# Side-chain preferences of a minibinder against ribosomal protein uL29

The surface that the binder covers on uL29, a protein of the bacterial large ribosomal subunit, is helical. Leucines, a histidine and a pair of phenylalanines lie along it among charged side chains. The binder, an 89-residue minibinder, meets this surface mainly with its first and third helices.

Target sequence: MKLKEFREQTSEELKKQLEETHQELFNLRFRLSTKQLVNHREVRRVKRKIARLETLLTERELGIR

Starting binder sequence: SEEEENERFMEASREMFAAIRRRDGREVLRKLKEVLDAAERRGDRAFELELIRFLLRIMRDLIRHKVLTGYPEEILEELERREEELERQ

The predicted pose of the binder on its target:
Amino acid sequence: MKLKEFREQTSEELKKQLEETHQELFNLRFRLSTKQLVNHREVRRVKRKIARLETLLTERELGIR
Amino acid sequence: SEEEENERFMEASREMFAAIRRRDGREVLRKLKEVLDAAERRGDRAFELELIRFLLRIMRDLIRHKVLTGYPEEILEELERREEELERQ
Repeated sequence: MKLKEFREQTSEELKKQLEETHQELFNLRFRLSTKQLVNHREVRRVKRKIARLETLLTERELGIR
Repeated sequence: SEEEENERFMEASREMFAAIRRRDGREVLRKLKEVLDAAERRGDRAFELELIRFLLRIMRDLIRHKVLTGYPEEILEELERREEELERQ
């Protein structure tokens, strides 16, 4: 999802996505700890999504967007 | 068995994330304790310490952005206390 599309979402939608994406990363990390196969590109994608969501939420907290 | 303990851990974890979806910091604290107890029962100290540090990152992020309501700082206090206990062993 492009940054422009994220900007159209409400703060509540972004918070929901943040919690869902943390659950996704948690599940991937548990699969790694139990020696299950994990696609490392998926781990990187999920981490990047969390960083993007955090940036957007921070900007809204500061009144920038 | 290990499979049973893994299933208990995953069930407790799903319940914790369900509590996070409800945004209730007190419920999250209760379910978090269940997750940590289940992890302890697995008997893998390295896993347990890694889990606590990972949950600290999750919870700090959720608390910083006001995803959880109530008194969520107790969540961090519990995680930090358990981290200290494990590091002293």

At the outset, binder residues F9, S13, F17, L51, F54 and L55 surround target F26, while binder N6, F9, M10 and F47 gather around target F30. Toward the other end of the site, helix 3 and the loop after it cover target K15, L18 and H22.

All effects on binding described here, like the structures themselves, are computed rather than measured. Each trial modifies the parent sequence, meaning the best design up to that point, and is compared with it.

## The polar border and the target's phenylalanines

The first trial makes E50D in helix 3, where the glutamate forms a salt bridge with target R29. The variant is predicted to bind more tightly and becomes the parent sequence. Aspartate keeps the bridge, while binder R21 gains one with target E19 and binder L62 reaches target H22. The shorter acid may hold the same charge pair with less flexibility to lose.

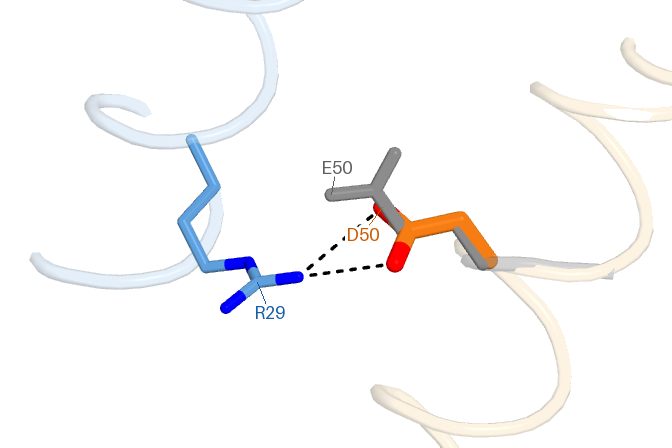
E50D beside target R29, with the old side chain in gray, the new one in orange and target residues in blue. Dashes in these pictures mark polar contacts in a single prediction; the text counts only contacts that most of the models share.

S13T/V67F alters a helix 1 serine lying against target F26 and a loop valine touching target K15 and E19. Computed binding goes down sharply. Both new residues keep those partners, but binder R21 loses target E19 and binder I58 loses target F26. Added bulk at either site may disturb the neighboring fit.

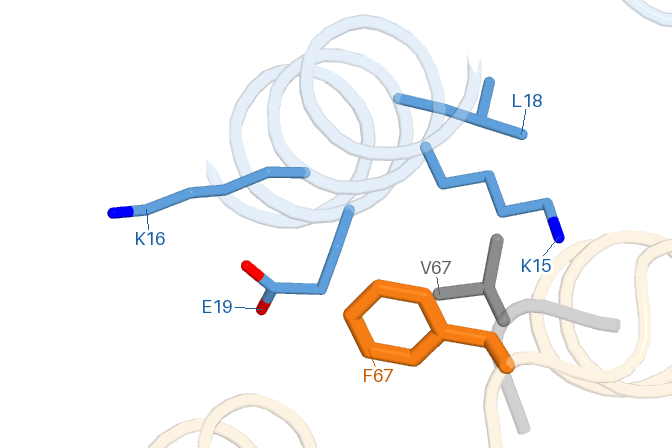
V67F with target K15, K16, L18 and E19.

In helix 1, M10H replaces a methionine that rests on target N27 and F30. This design is predicted to bind more weakly. The histidine meets target R31 and L32 instead, and binder N6 also loses F30. A flexible, nonpolar chain probably follows the F30 ring better than a rigid, polar imidazole does.

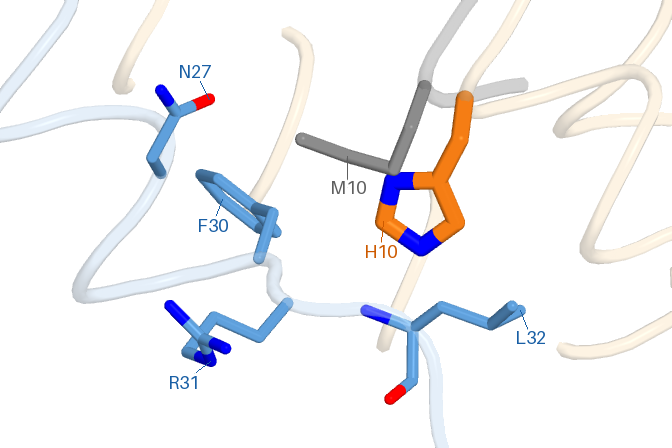
M10H with target N27, F30, R31 and L32.

F47I/R64N changes two helix 3 residues: F47 contacts target F30 and S33, and R64 grazes target T58 and E61. Computed binding is about the same, so the parent sequence stays. The binder shifts, bringing I47 against target F26 and R29 and leaving N64 without a lasting partner. New contacts, such as binder R42 with target F30, may offset those lost.

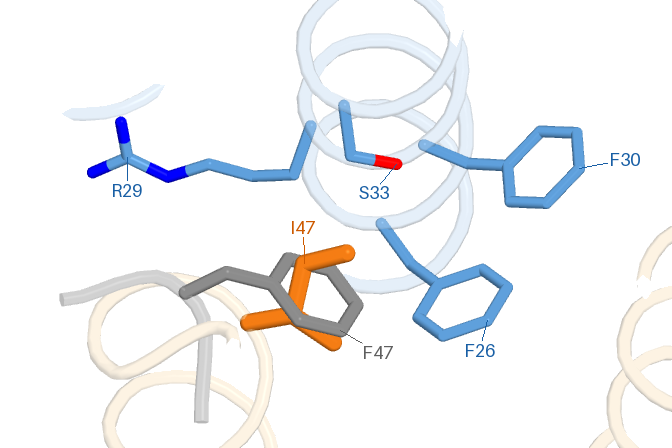
F47I with target F26, R29, F30 and S33, the old binder superimposed on the new pose.

F17D/L51A involves both contact helices. Binder F17 lies across target H22, Q23 and F26, and binder L51 also meets F26. The variant is predicted to bind far more weakly, and it cannot be placed reliably on the target. Loss of nonpolar cover around F26 is a likely cause, though the two mutations cannot be separated.

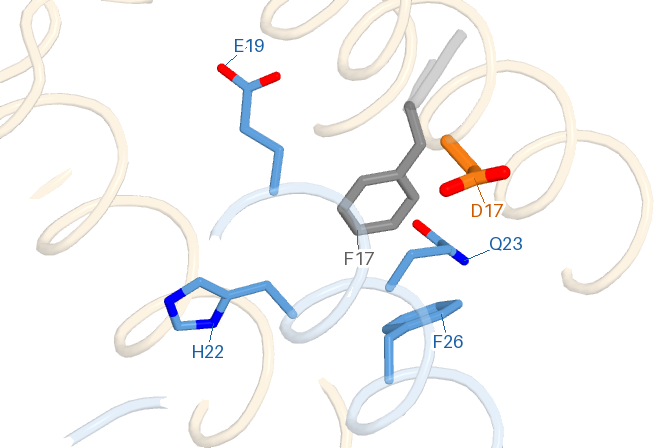
F17D with target E19, H22, Q23 and F26.

Near the start of helix 1, N6I/M10T replaces residues that both touch target F30, with M10 also reaching target N27. Computed binding goes down steeply. In a shifted pose, I6 contacts target F30, R31, T34 and Q36, while T10 only brushes N27. Binder F9 and S13 leave target F26, suggesting that gains at the edge do not repay losses at the center.

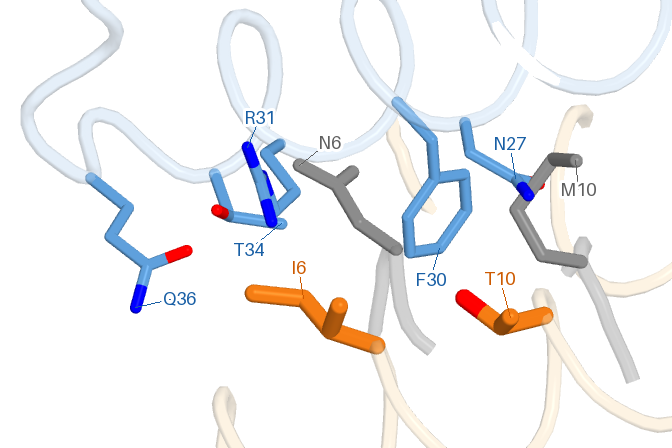
N6I/M10T with target N27, F30, R31, T34 and Q36, the old binder superimposed on the new pose.

M10W/I20H exchanges the same methionine, over target N27 and F30, together with a helix 1 isoleucine that touches target E19. The pair is predicted to bind much more weakly, and no dependable bound arrangement emerges. Tryptophan may be too bulky for the methionine's place, but the histidine could equally be responsible.

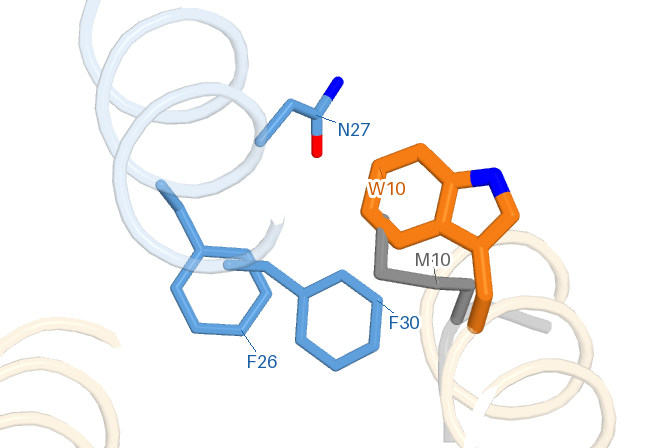
M10W with target F26, N27 and F30.

## The center of the site, around target F26

F54Q puts an amide in place of a helix 3 ring that contacts target L25, F26 and R29. Computed binding goes up, and the mutation joins E50D in the parent sequence. Glutamine gives up L25 but stays against F26 and R29. The contacts alone do not explain the gain, although a polar tip may suit the neighborhood of the charged R29.

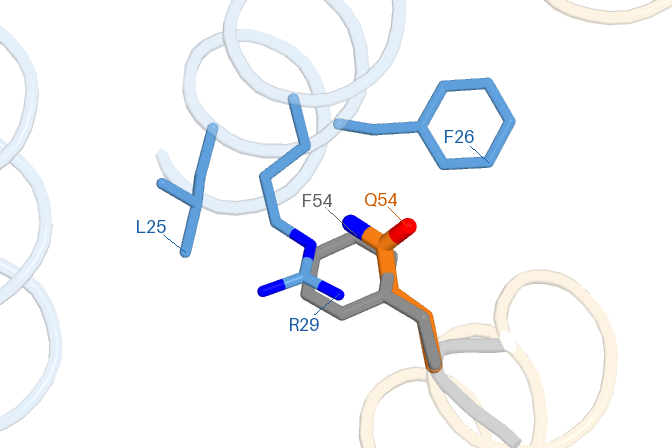
F54Q with target L25, F26 and R29.

F17Y adds a hydroxyl to the binder ring spanning target H22, Q23 and F26. The result is predicted to bind far more weakly. Tyrosine retains these neighbors, yet the salt bridges from binder R21 to target E19 and from binder D50 to target R29 disappear, and binder Q54 loses F26. Making room for the hydroxyl may strain the wider interface.

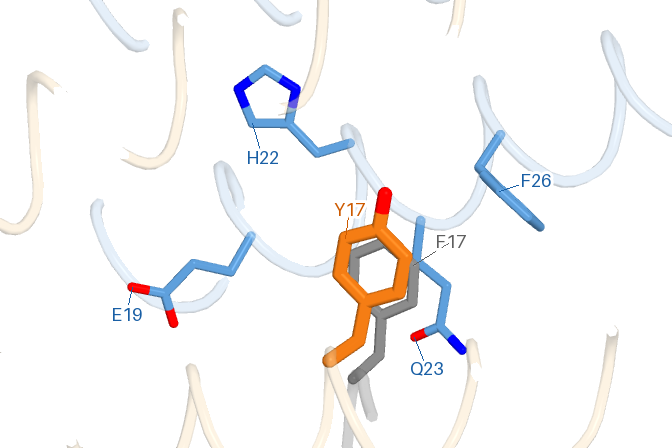
F17Y with target E19, H22, Q23 and F26.

With F17I, a branched aliphatic chain replaces that ring over target H22, Q23 and F26. Computed binding goes down by a wide margin, and the binder's placement becomes uncertain. Hydrophobicity alone seems insufficient here, and the reach and flat shape of phenylalanine probably matter.

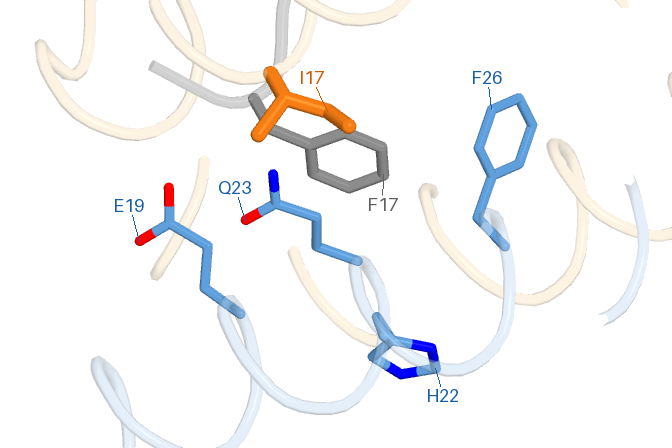
F17I with target E19, H22, Q23 and F26.

F17L/V67Y pairs another substitution of the ring with a change to the loop valine beside target K15 and E19. This variant is predicted to bind much more weakly. L17 touches target Q23 and F26 and makes a backbone hydrogen bond with Q23, but misses target H22. Y67 keeps the valine's partners. Incomplete cover at position 17 is a plausible cause, as is an aromatic ring at 67.

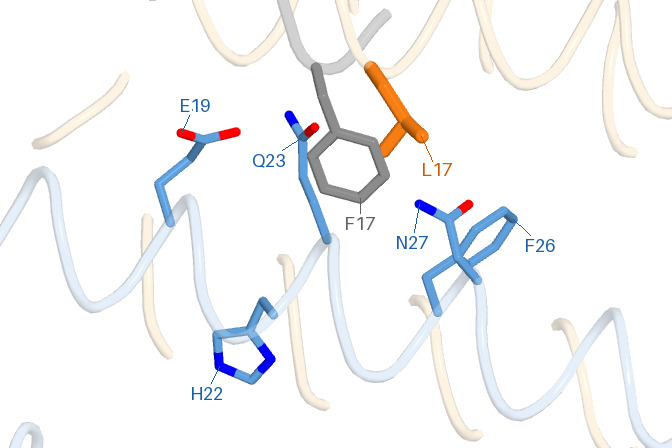
F17L with target E19, H22, Q23, F26 and N27.

In F9D/L51P, both original binder residues contact target F26, and F9 also touches target F30. Computed binding goes down greatly. The binder adopts a different pose, with D9 lacking a stable partner and P51 only skimming target R52 and T55. A charge beside the aromatic patch and a proline within helix 3 could each undo the original fit.

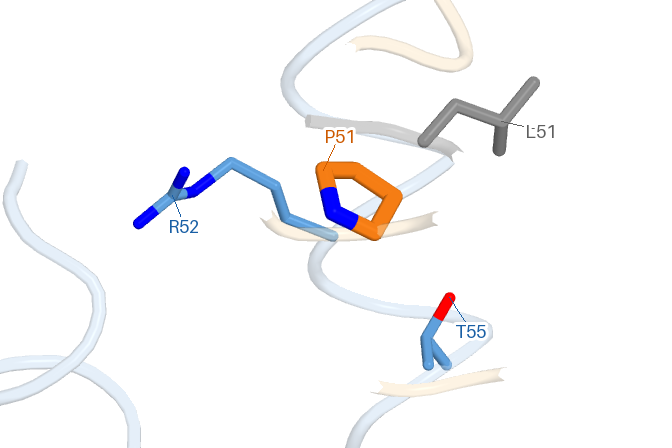
L51P with target R52 and T55, the old binder superimposed on the new pose.

## The flanks, from target F30 to H22 and K15

R42V changes a helix 2 arginine that makes only glancing contact with target F30 and T34. The design is predicted to bind far more weakly. Valine is similarly marginal, near target F30 and S33, so local contacts explain little. The effect may be indirect: binder D50 loses its salt bridge to target R29, and binder R23 switches from target E12 to E19.

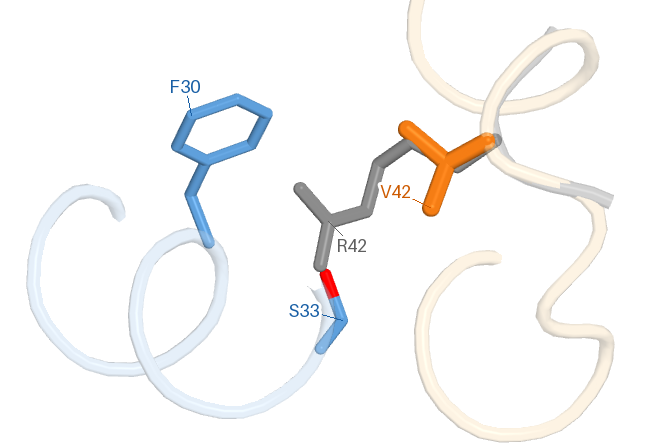
R42V with target F30 and S33, the old binder superimposed on the new pose.

F9I/D61S replaces the helix 1 ring against target F26 and F30, and a helix 3 aspartate that hydrogen-bonds to target H22 while lying close to target E54. Computed binding goes up, and both mutations enter the parent sequence. I9 touches only F30, while S61 keeps the bond to H22 and adds one to E54. Turning repulsion between acids into a hydrogen bond is a plausible benefit, although neither mutation is tested alone.

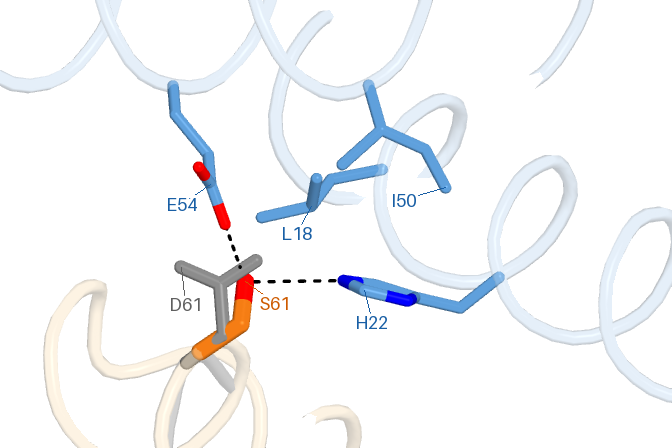
D61S with target L18, H22, I50 and E54.

In the loop after helix 3, K66R exchanges a lysine that lightly brushes target K15. Predicted binding is essentially unchanged, and the lysine is retained. Arginine makes the same faint contact, as might be expected when charge is conserved at the periphery.

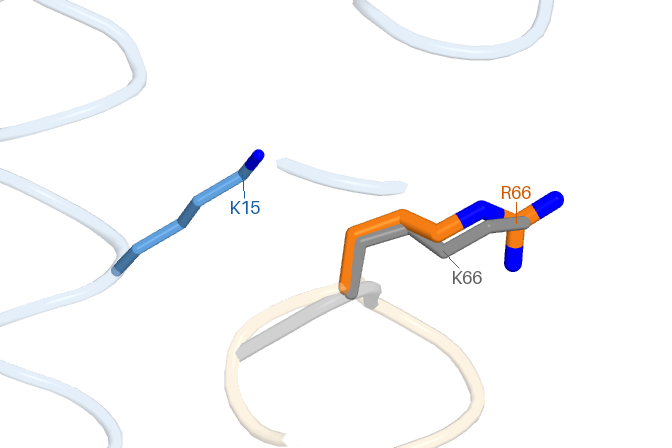
K66R with target K15.

F17N/Q54E alters binder F17, which now contacts target E19, H22, Q23 and F26, and binder Q54, which lies against target F26 and R29. The variant is predicted to bind much more weakly. The asparagine retains only Q23 and the glutamate only R29. Both thus withdraw from F26, which probably outweighs any attraction between the new acid and R29.

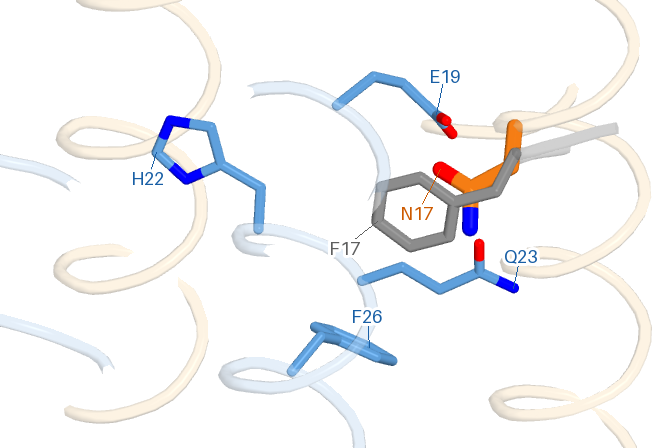
F17N with target E19, H22, Q23 and F26.

R21H/L51M replaces a helix 1 arginine, which forms a salt bridge with target E19 and a hydrogen bond with target Q23, along with the leucine on target F26. Computed binding holds roughly level, and neither mutation is kept. H21 hydrogen-bonds to E19, and M51 reaches target F30 as well as F26. Each may be an adequate substitute, or their effects may cancel.

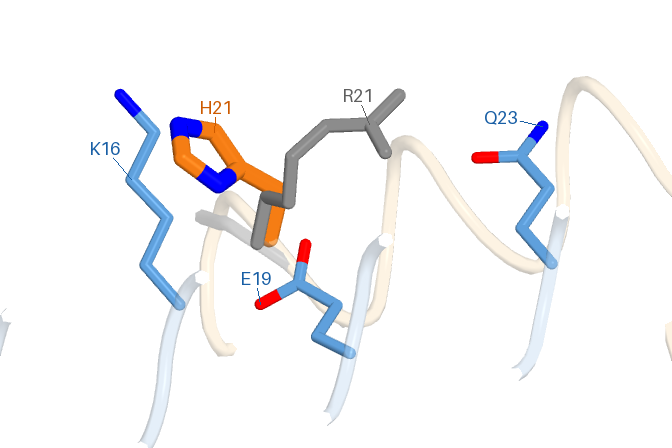
R21H with target K16, E19 and Q23.

M59F/V67I changes a helix 3 methionine with no persistent target contact and the loop valine touching target K15. The design is predicted to bind about as tightly as the parent sequence, which stands. F59 also stays off the target, while I67 adds target L18 to its contact with K15. Binder L62 loses L18, so the packing may simply be redistributed.

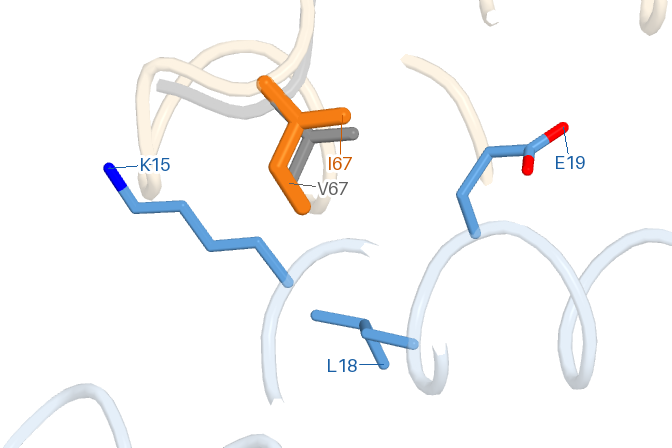
V67I with target K15, L18 and E19.

F47Y adds a hydroxyl to the helix 3 ring that meets target F30 and S33. There is little change in computed binding, and the mutation is not carried forward. Tyrosine keeps S33 but loses F30, suggesting that this position's contact with F30 is dispensable.

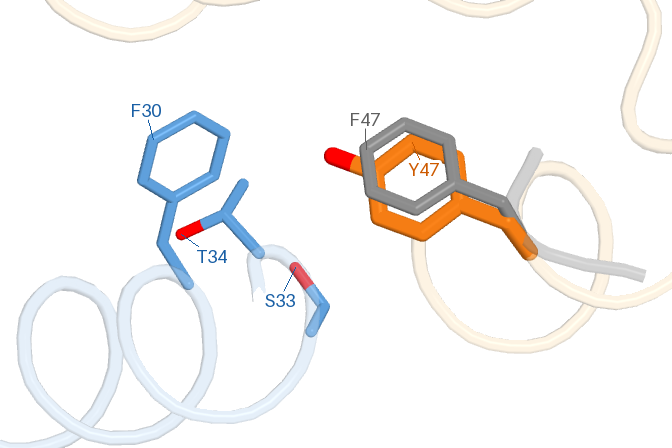
F47Y with target F30, S33 and T34.

## The interface as a whole

The best design carries F9I/E50D/F54Q/D61S. It is predicted to bind far more tightly than the starting sequence, and its interface is modelled with confidence.

Final binder sequence: SEEEENERIMEASREMFAAIRRRDGREVLRKLKEVLDAAERRGDRAFELDLIRQLLRIMRSLIRHKVLTGYPEEILEELERREEELERQ

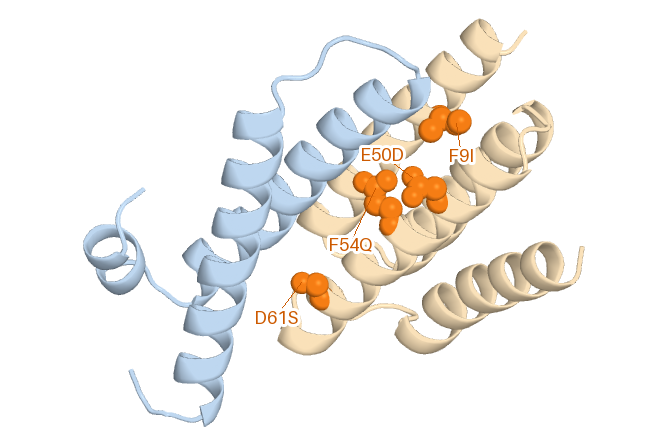
The final complex, with the target in pale blue, the binder in pale orange and side chains that differ from the start as orange spheres.

The predictions favor a binder that encloses target F26 and H22 in closely fitted, mostly nonpolar side chains. Phenylalanine at binder position 17 is the clearest preference, since even tyrosine or isoleucine alone is very costly. Binder L51, L55, I58 and L62 complete this core beside the small S13. Over target F30, the favored design has methionine at 10 and isoleucine at 9. At the opposite end, binder H65, which is never varied, covers target L18, L57 and T58 and hydrogen-bonds to target E61.

Around the core, the predictions favor matched polar groups: aspartate at 50 and glutamine at 54 beside target R29, and a hydrogen-bond donor at 21 for target E19. Serine at 61, tested only with I9, suits target H22 and E54. Arginine at 42 is preferred to valine despite its sparse contacts, whereas positions 47 and 66 tolerate similar residues.

The changes to avoid, by these predictions, are replacing binder F17 or M10 and stripping nonpolar cover from target F26. Aromatic residues at 67, an acid at 9 and proline at 51 also appear unfavorable, although each is seen only alongside another mutation.